Student: The surface this minibinder covers is a set of strands, their adjoining loops and the edge of a helix on acetyl-CoA carboxylase from Pediococcus acidilactici.

The target sequence is MNADARVILQRIQRYFKKIPNTYYAINIVDDRFDDCYNFFFVVHKKNSRPHSIPLRRVTPYDLESLKEVVREVRKVYQLTIKYTGFTTEQIRWLQSPK

The binder starts as MSEEEEVEARGVKFLIKLFKRLLEEPGALKIGILNVKAMIKDYKENYPNSPTAKKFIKIFKELLKVLEELLEEEEKASQ

Co-folded model of the target and the binder:
């Protein structure tokens, strides 16, 4: 298993309390300033502001490597994944089965 | 390259790219804020004993305050 995926899964387990009236997601942010992808865990309790908890800086900075990490995380958690700073075409490719 | 040199080069590159993007594309505040938060966490985790990293973390925290204030002003202006 990819080392970044392992860390991401361990950290999600800590934060994912499955509290009622709470929305959970993963937000992946394209960081062109540090040439990496930053994974955040989003927790949005009803009637509160959402917070984004940093999970892990992921490298290398290429979409194929990112897709593999996403695939490994999705094997364990069926959470919604959001992409910030990506083009529509990049998101479509990342979400494709192959 | 030493750890201190790596920390400095990485931090300077990050700040230059961030400021350039913010000057050219003012709608990038939210992405910038997220990536500054991630940078702080990464420096704390990977360079816990680096005096240079501690200086950059202080800089990033002050920058985060400014960016969050600017985002609040931007959101008020759009109401």
């Amino acid at each position: 298993m990819n080392a970044d995926a392992r860390v991401i899964l361990q950290r999600i387990q800590r934060y994912f309390k499955k509290i009622p009236n709470t929305y959970y997601a993963i937000n992946i942010v394209d960081d062109r300033f540090d040439d990496c992808y930053n994974f955040f865990f989003v927790v949005h309790k009803k009637n509160s502001r959402p917070h984004s908890i940093p999970l892990r800086r992921v490298t290398p900075y290429d979409l194929e490597s990112l897709k593999e990490v996403v695939r490994e995380v999705r094997k364990v958690y069926q959470l919604t994944i959001k992409y910030t700073g990506f083009t529509t075409e990049q998101i479509r490719w990342l979400q494709s089965p192959k | 390259m030493s750890e201190e040199e790596e920390v400095e080069a990485r931090g300077v590159k990050f700040l230059i790219k961030l400021f350039k993007r913010l000057l050219e594309e003012p709608g990038a505040l939210k992405i910038g804020i997220l990536n500054v938060k991630a940078m702080i966490k990464d420096y704390k985790e990977n360079y816990p004993n680096s005096p240079t990293a501690k200086k950059f973390i202080k800089i990033f925290k002050e920058l985060l305050k400014v960016l969050e204030e600017l985002l609040e002003e931007e959101e008020k202006a759009s109401q």

How does it sit there?

Tutor: Its first helix lies along the target loop that runs from R32 to D34, and its second crosses the strands to reach target R11. All the structures and binding changes here are computed, not measured. Each candidate is compared with the parent sequence, the best design so far.

Student: Binder D42, on the second helix, rests against target R57. Is predicted binding increased, decreased or unchanged by D42Y?

Tutor: Greatly decreased, and the candidate has no reliable pose. A small acid suits a neighbouring arginine, so tyrosine may be both too bulky and short of a useful charge.

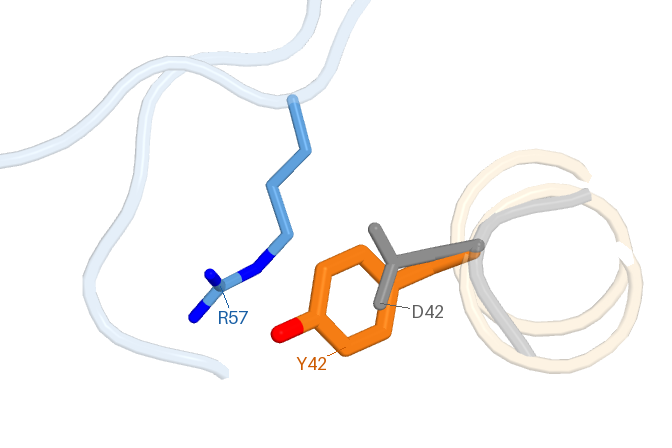
D42Y laid onto the parent's pose near target R57, with the old side chain gray, the new one orange and target residues blue. In every panel, a dashed line is a polar contact in that particular model; some don't hold up in repeat predictions, and the text doesn't count them.

Student: Binder K41 lies against target P54 and close to target R11. Does K41F favour or disfavour binding in the model?

Tutor: It strongly favours predicted binding. F41 packs against both residues, while binder N35 gains a hydrogen bond to the target's D30 backbone and binder E45 a salt bridge to target R56. The ring probably relieves repulsion between lysine and arginine while covering the proline's nonpolar surface. K41F enters the parent sequence.

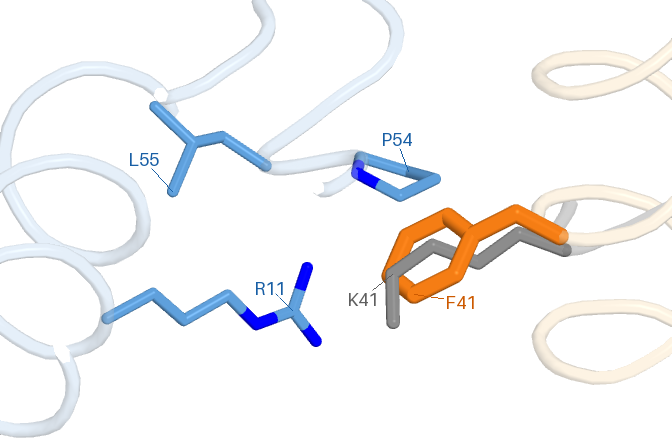
K41F with target R11, P54 and L55.

Student: With F41 in place, binder D42 still touches target R57. Would D42Y make this binder better?

Tutor: Probably not; it looks far worse. This time the tyrosine is modelled against R57, but contact alone seems a poor substitute for a compact, negatively charged side chain.

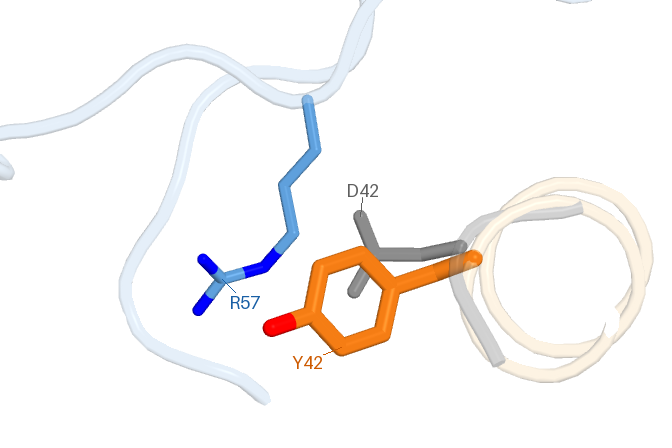
D42Y beside target R57.

Student: Consider L18V, where the binder's leucine packs against target F33. Does it raise, lower or preserve predicted binding?

Tutor: It lowers it sharply. V18 has no lasting contact with the target, although binder A38 now touches target F40. Valine is also hydrophobic, but is probably too short to reach the F33 ring.

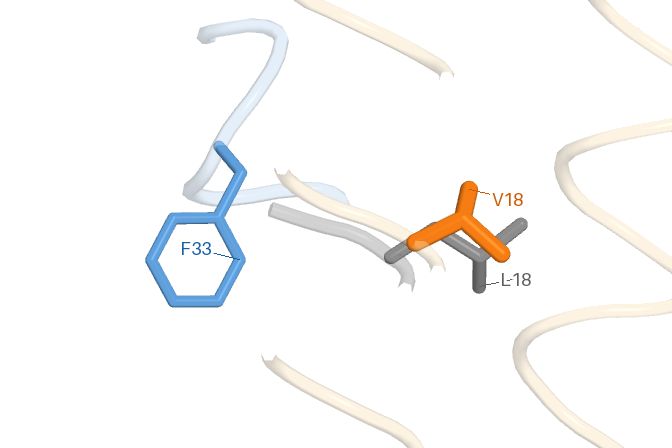
L18V beside target F33.

Student: Binder K37 only grazes target F40 and P54. How would you classify the predicted effect of K37M?

Tutor: Essentially unchanged. Methionine settles against F40, a reasonable nonpolar pairing, but the added contact brings no clear benefit. The parent sequence keeps K37.

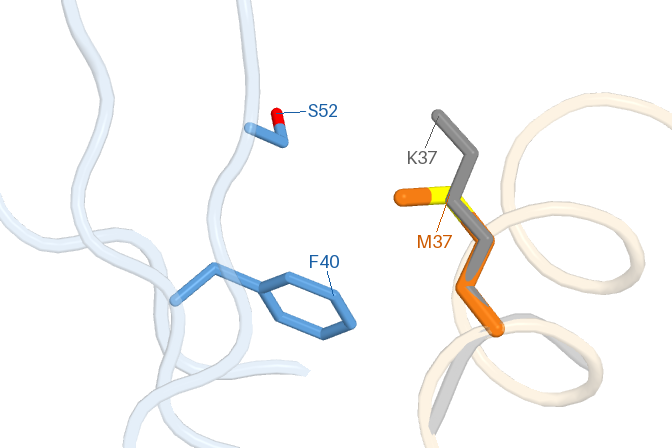
K37M with target F40 and S52.

Student: Binder N35 hydrogen-bonds to the target's D30 backbone and to target N38, and rests on target D31. Does N35R favour binding?

Tutor: It is predicted to disfavour it. Arginine keeps the backbone bond, touches target F33 and forms a salt bridge with D31. However, it loses the N38 bond and brings positive charge near target R32, which may outweigh those gains.

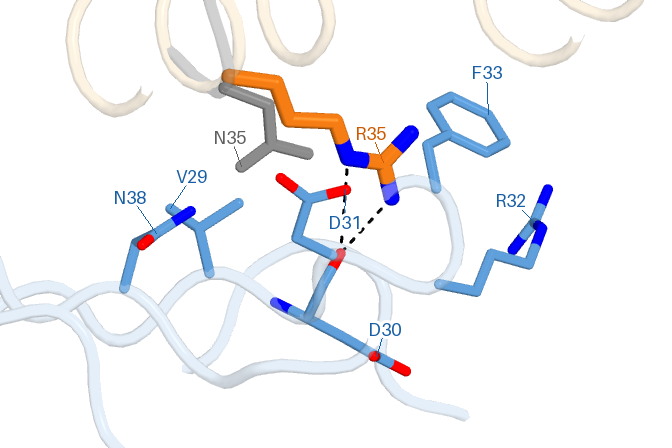
N35R among target D30, D31, R32, F33 and N38.

Student: Binder L34 packs on target V29 and F40, binder E45 pairs with target R11 and R56, and binder E75 has no regular contact. Would L34N+E45A+E75A be an improvement?

Tutor: Probably not; it looks far worse, and the model cannot place it with confidence. Putting a polar group on a hydrophobic patch and removing salt bridges could each hurt, but their effects cannot be separated here.

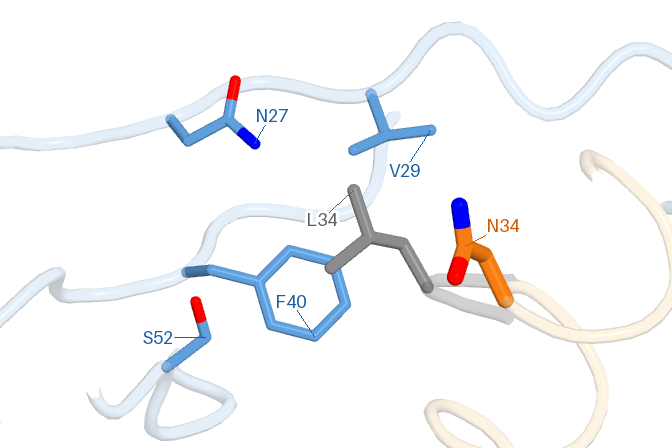
L34N with target N27, V29, F40 and S52.

Student: Consider E3L+A28I+K76A. None of these binder residues makes a steady target contact. What happens to predicted binding?

Tutor: It rises. I28 just brushes target F33, while L3 and A76 stay off the interface. Binder K17 regains a salt bridge with target D35, and binder I31 loses its packing on target V29 and T84. These contacts do not clearly explain the gain, and no single mutation can take the credit. All three join the parent sequence.

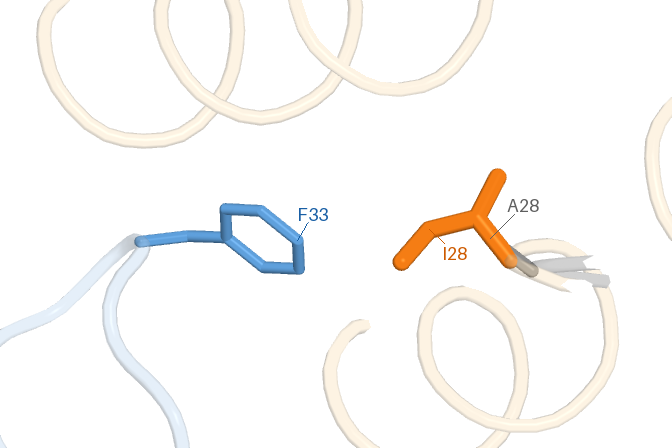
A28I beside target F33.

Student: Binder A38 sits against target N38. Is predicted binding increased, decreased or unchanged by A38H?

Tutor: Greatly decreased, with no dependable pose. The second helix lies close to the target's strands here, and there is probably no room for a histidine ring.

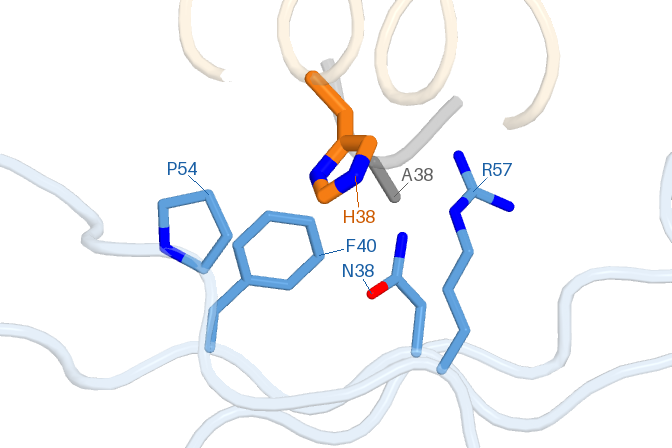
A38H with target N38, F40, P54 and R57.

Student: Binder R21 lies against target R32 and F33. Does R21A favour or disfavour binding?

Tutor: It favours binding in the prediction. Alanine still touches F33, and no longer holds a positive charge beside R32. Relief of that repulsion is the likely benefit, so a smaller side chain can make a better interface. R21A is carried forward.

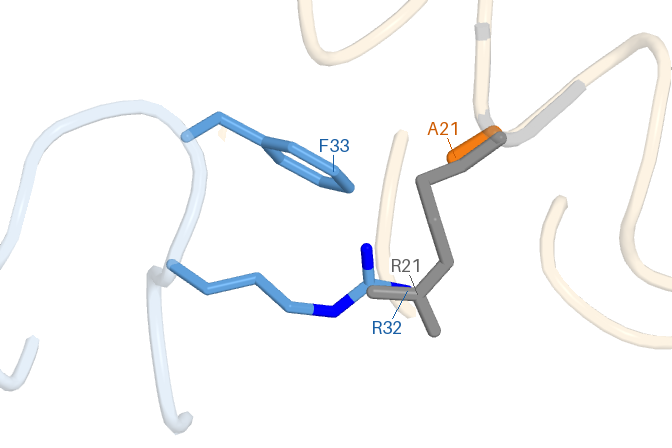
R21A with target R32 and F33.

Student: Binder A38 now touches both N38 and F40 of the target. Would A38G make the binder better?

Tutor: Probably not; it looks unchanged. Glycine makes only faint contact with them, while binder K37 packs against F40. Taken with the histidine result, this suggests that smallness matters more here than the methyl group itself. A38 stays.

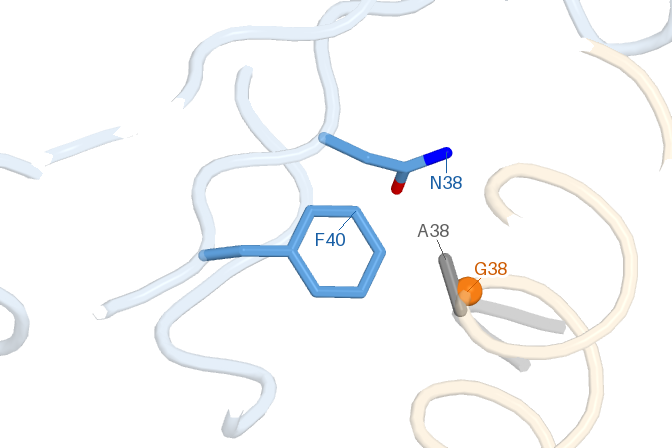
A38G with target N38 and F40.

Student: Consider I31T, at a binder residue resting on target G85. Does it raise, lower or preserve predicted binding?

Tutor: It roughly preserves it. Threonine only skims target V29, D30, T84 and G85, so the isoleucine's packing seems to contribute little. The parent sequence is kept.

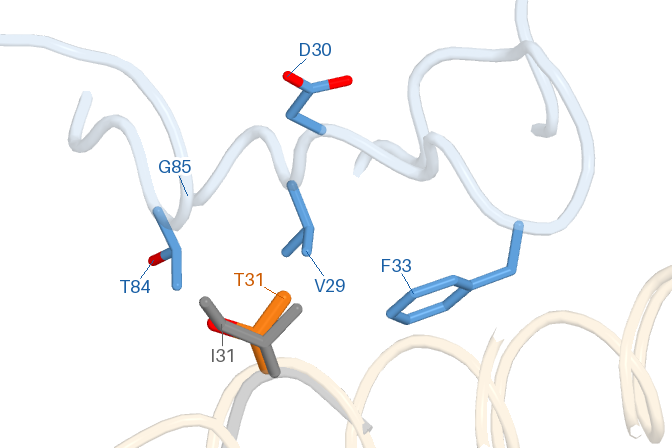
I31T with target V29, D30, T84 and G85.

Student: Binder K17 packs against target F33 and forms a salt bridge with target D35, while binder I16 and I59 make no consistent target contact. Classify the predicted effect of I16T+K17R+I59E.

Tutor: About unchanged. R17 keeps the lysine's contacts and adds a hydrogen bond to the target's R32 backbone. T16 and E59 remain away from the target. Small effects could be cancelling, and none of these mutations is kept.

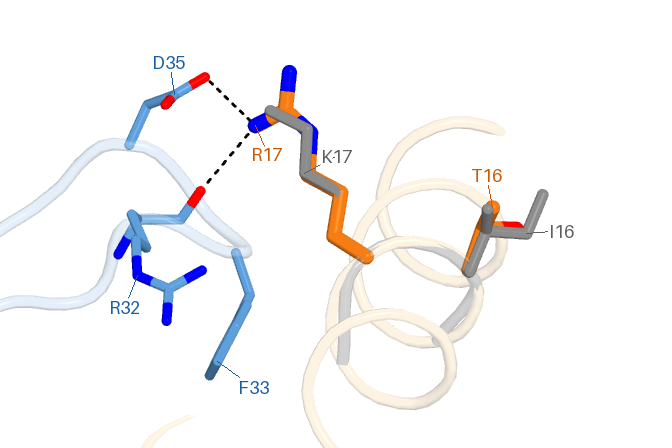
K17R and I16T, with target R32, F33 and D35.

Student: Does K17I favour or disfavour binding, given that the lysine meets both F33 and D35 on the target?

Tutor: It does neither in the model. Isoleucine keeps the F33 contact without the salt bridge, and binder N35 also touches F33. The charge at binder position 17 therefore looks dispensable. Lysine stays.

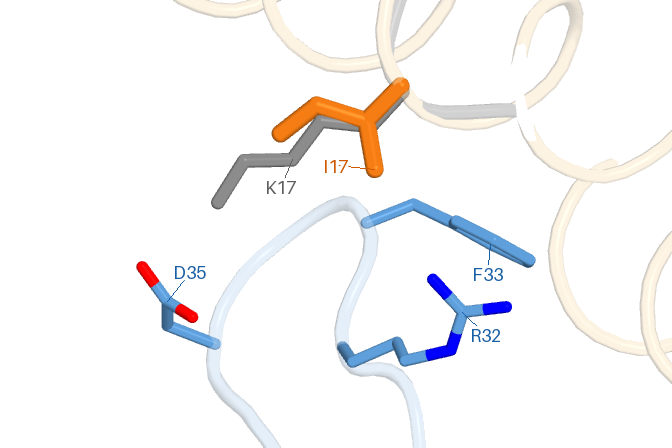
K17I with target R32, F33 and D35.

Student: Would K17R alone, replacing that same lysine beside target F33 and D35, make the binder better?

Tutor: Probably not; it looks unchanged and is not adopted. Arginine again keeps the packing and salt bridge and bonds to the target's R32 backbone. That extra bond may gain little because water could satisfy the same groups.

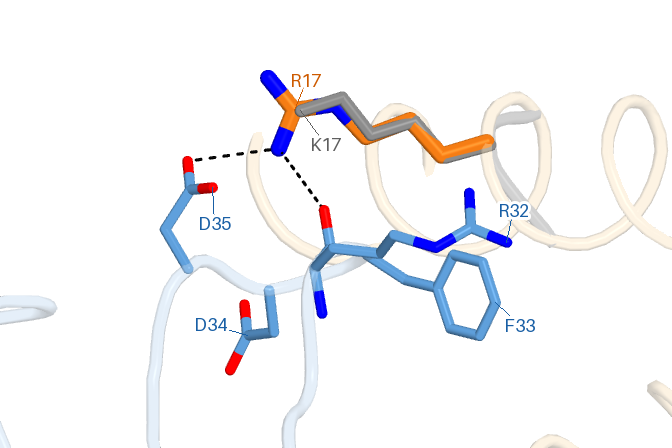
K17R with target R32, F33, D34 and D35.

Student: Consider K17Y+E25T+N35Y. Besides the K17 contacts, the binder has E25 paired with target R32, and N35 bonded to the target's D30 backbone and N38. Where does predicted binding go?

Tutor: Down. Y17 keeps only the F33 packing, and T25 loses the salt bridge. Y35 packs on target V29 and D31 and bonds to the target backbone at D30 and R32, but no longer to N38. Elsewhere, binder D42 gains a salt bridge to target R57, while binder K13 loses its own to target D35. The lost polar contacts may matter, but this candidate cannot show which mutation is responsible.

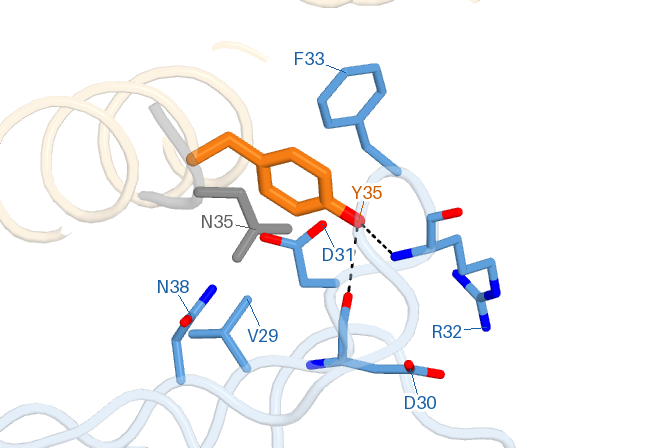
N35Y among target V29, D30, D31, R32, F33 and N38.

Student: Back to the parent's K17, against target F33 and D35. Is predicted binding increased, decreased or unchanged by K17L?

Tutor: Much the same. Like isoleucine, leucine touches F33 and gives up the salt bridge, apparently at little net cost. The parent sequence stands.

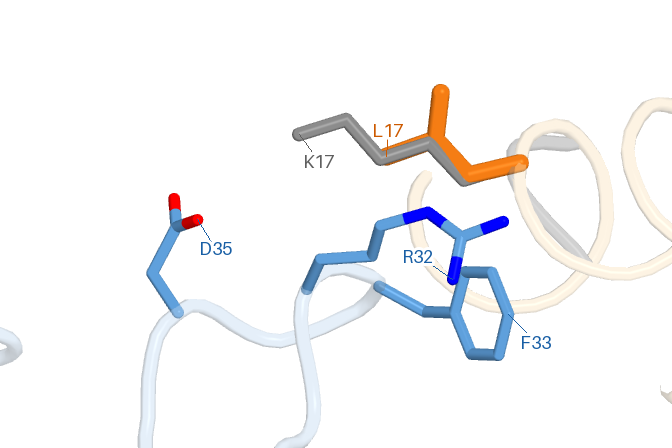
K17L with target R32, F33 and D35.

Student: And does K17Y by itself, at that same contact with target F33 and D35, favour or disfavour binding?

Tutor: Neither, by prediction, so it is not kept. Tyrosine retains the F33 contact, as every replacement here does. This suggests that the drop with K17Y+E25T+N35Y comes from E25T, N35Y or the combination.

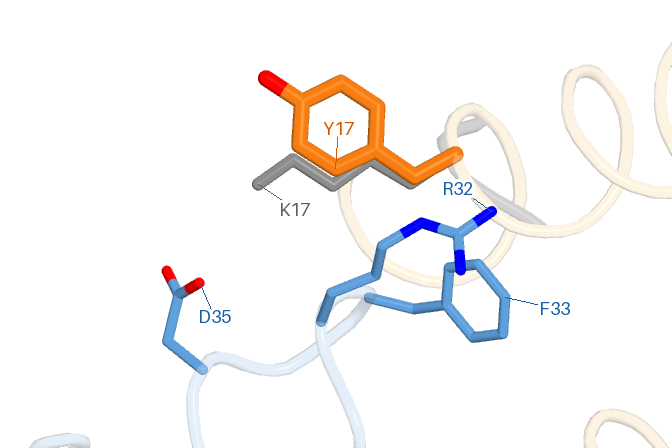
K17Y with target R32, F33 and D35.

Student: Binder R10 forms a salt bridge with target D34 and lies against target R57. Binder N35 has its bonds to target D30 and N38, and binder E72 grazes target R49. Would R10S+N35T+E72R make the binder better?

Tutor: Probably not; it looks far worse. S10 and R72 have no stable target contact, and T35 touches target D31 and F33 without the asparagine's hydrogen bonds. Binder K13 and K17 lose their salt bridges to target D35, and binder M39 leaves target D34, although binder D42 pairs with R57. The hold on this loop seems to loosen, but no one mutation can be blamed.

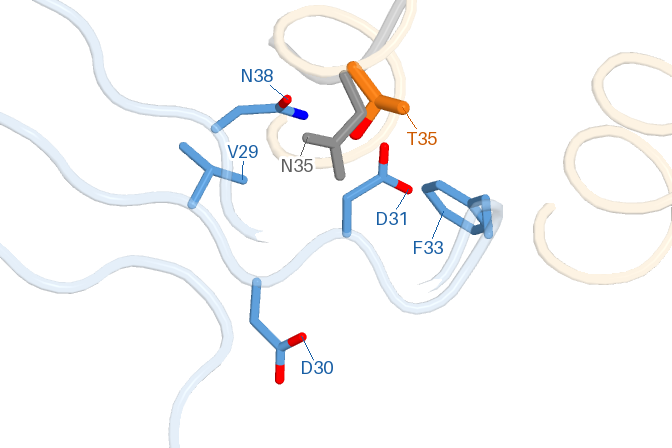
N35T among target V29, D30, D31, F33 and N38.

Student: Which design comes out best overall?

Tutor: The one carrying E3L+R21A+A28I+K41F+K76A. It has a confidently modelled interface and is predicted to bind far better than the starting design.

Its sequence is MSLEEEVEARGVKFLIKLFKALLEEPGILKIGILNVKAMIFDYKENYPNSPTAKKFIKIFKELLKVLEELLEEEEAASQ

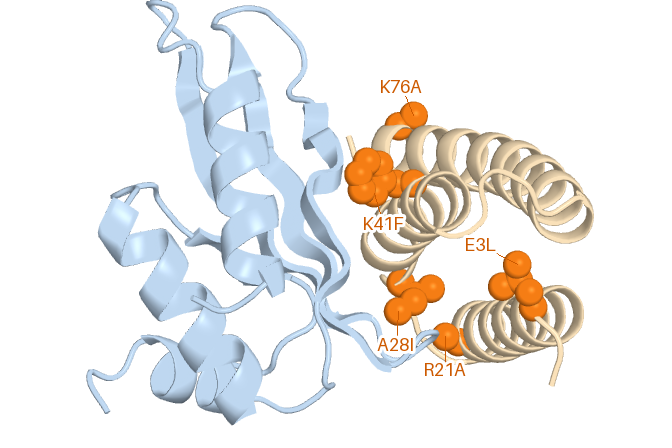
The final complex, with the target pale blue, the binder pale orange and side chains that differ from the start as orange spheres.

Student: So what does this target want from a binder?

Tutor: The predictions favour nonpolar cover for target F33, with binder L18 long enough to reach it and F14, A21 and I28 around it. On the second helix, they favour phenylalanine at 41 against target R11, P54 and L55, a tiny residue at 38, and aspartate over tyrosine at 42 beside target R57. Asparagine looks best at binder position 35, since every candidate replacing it loses the bond to target N38 and fares worse, though only arginine is tested alone.

The binder's L34 on the hydrophobic patch and its charge-pairing R10, E25 and E45 look worth keeping, but that evidence comes only from combined mutations. Binder positions 17, 31 and 37 tolerate the changes tried. The predictions argue against bulk at binder positions 38 and 42, a shortened side chain at 18, and positive charge close to the target's R11 or R32.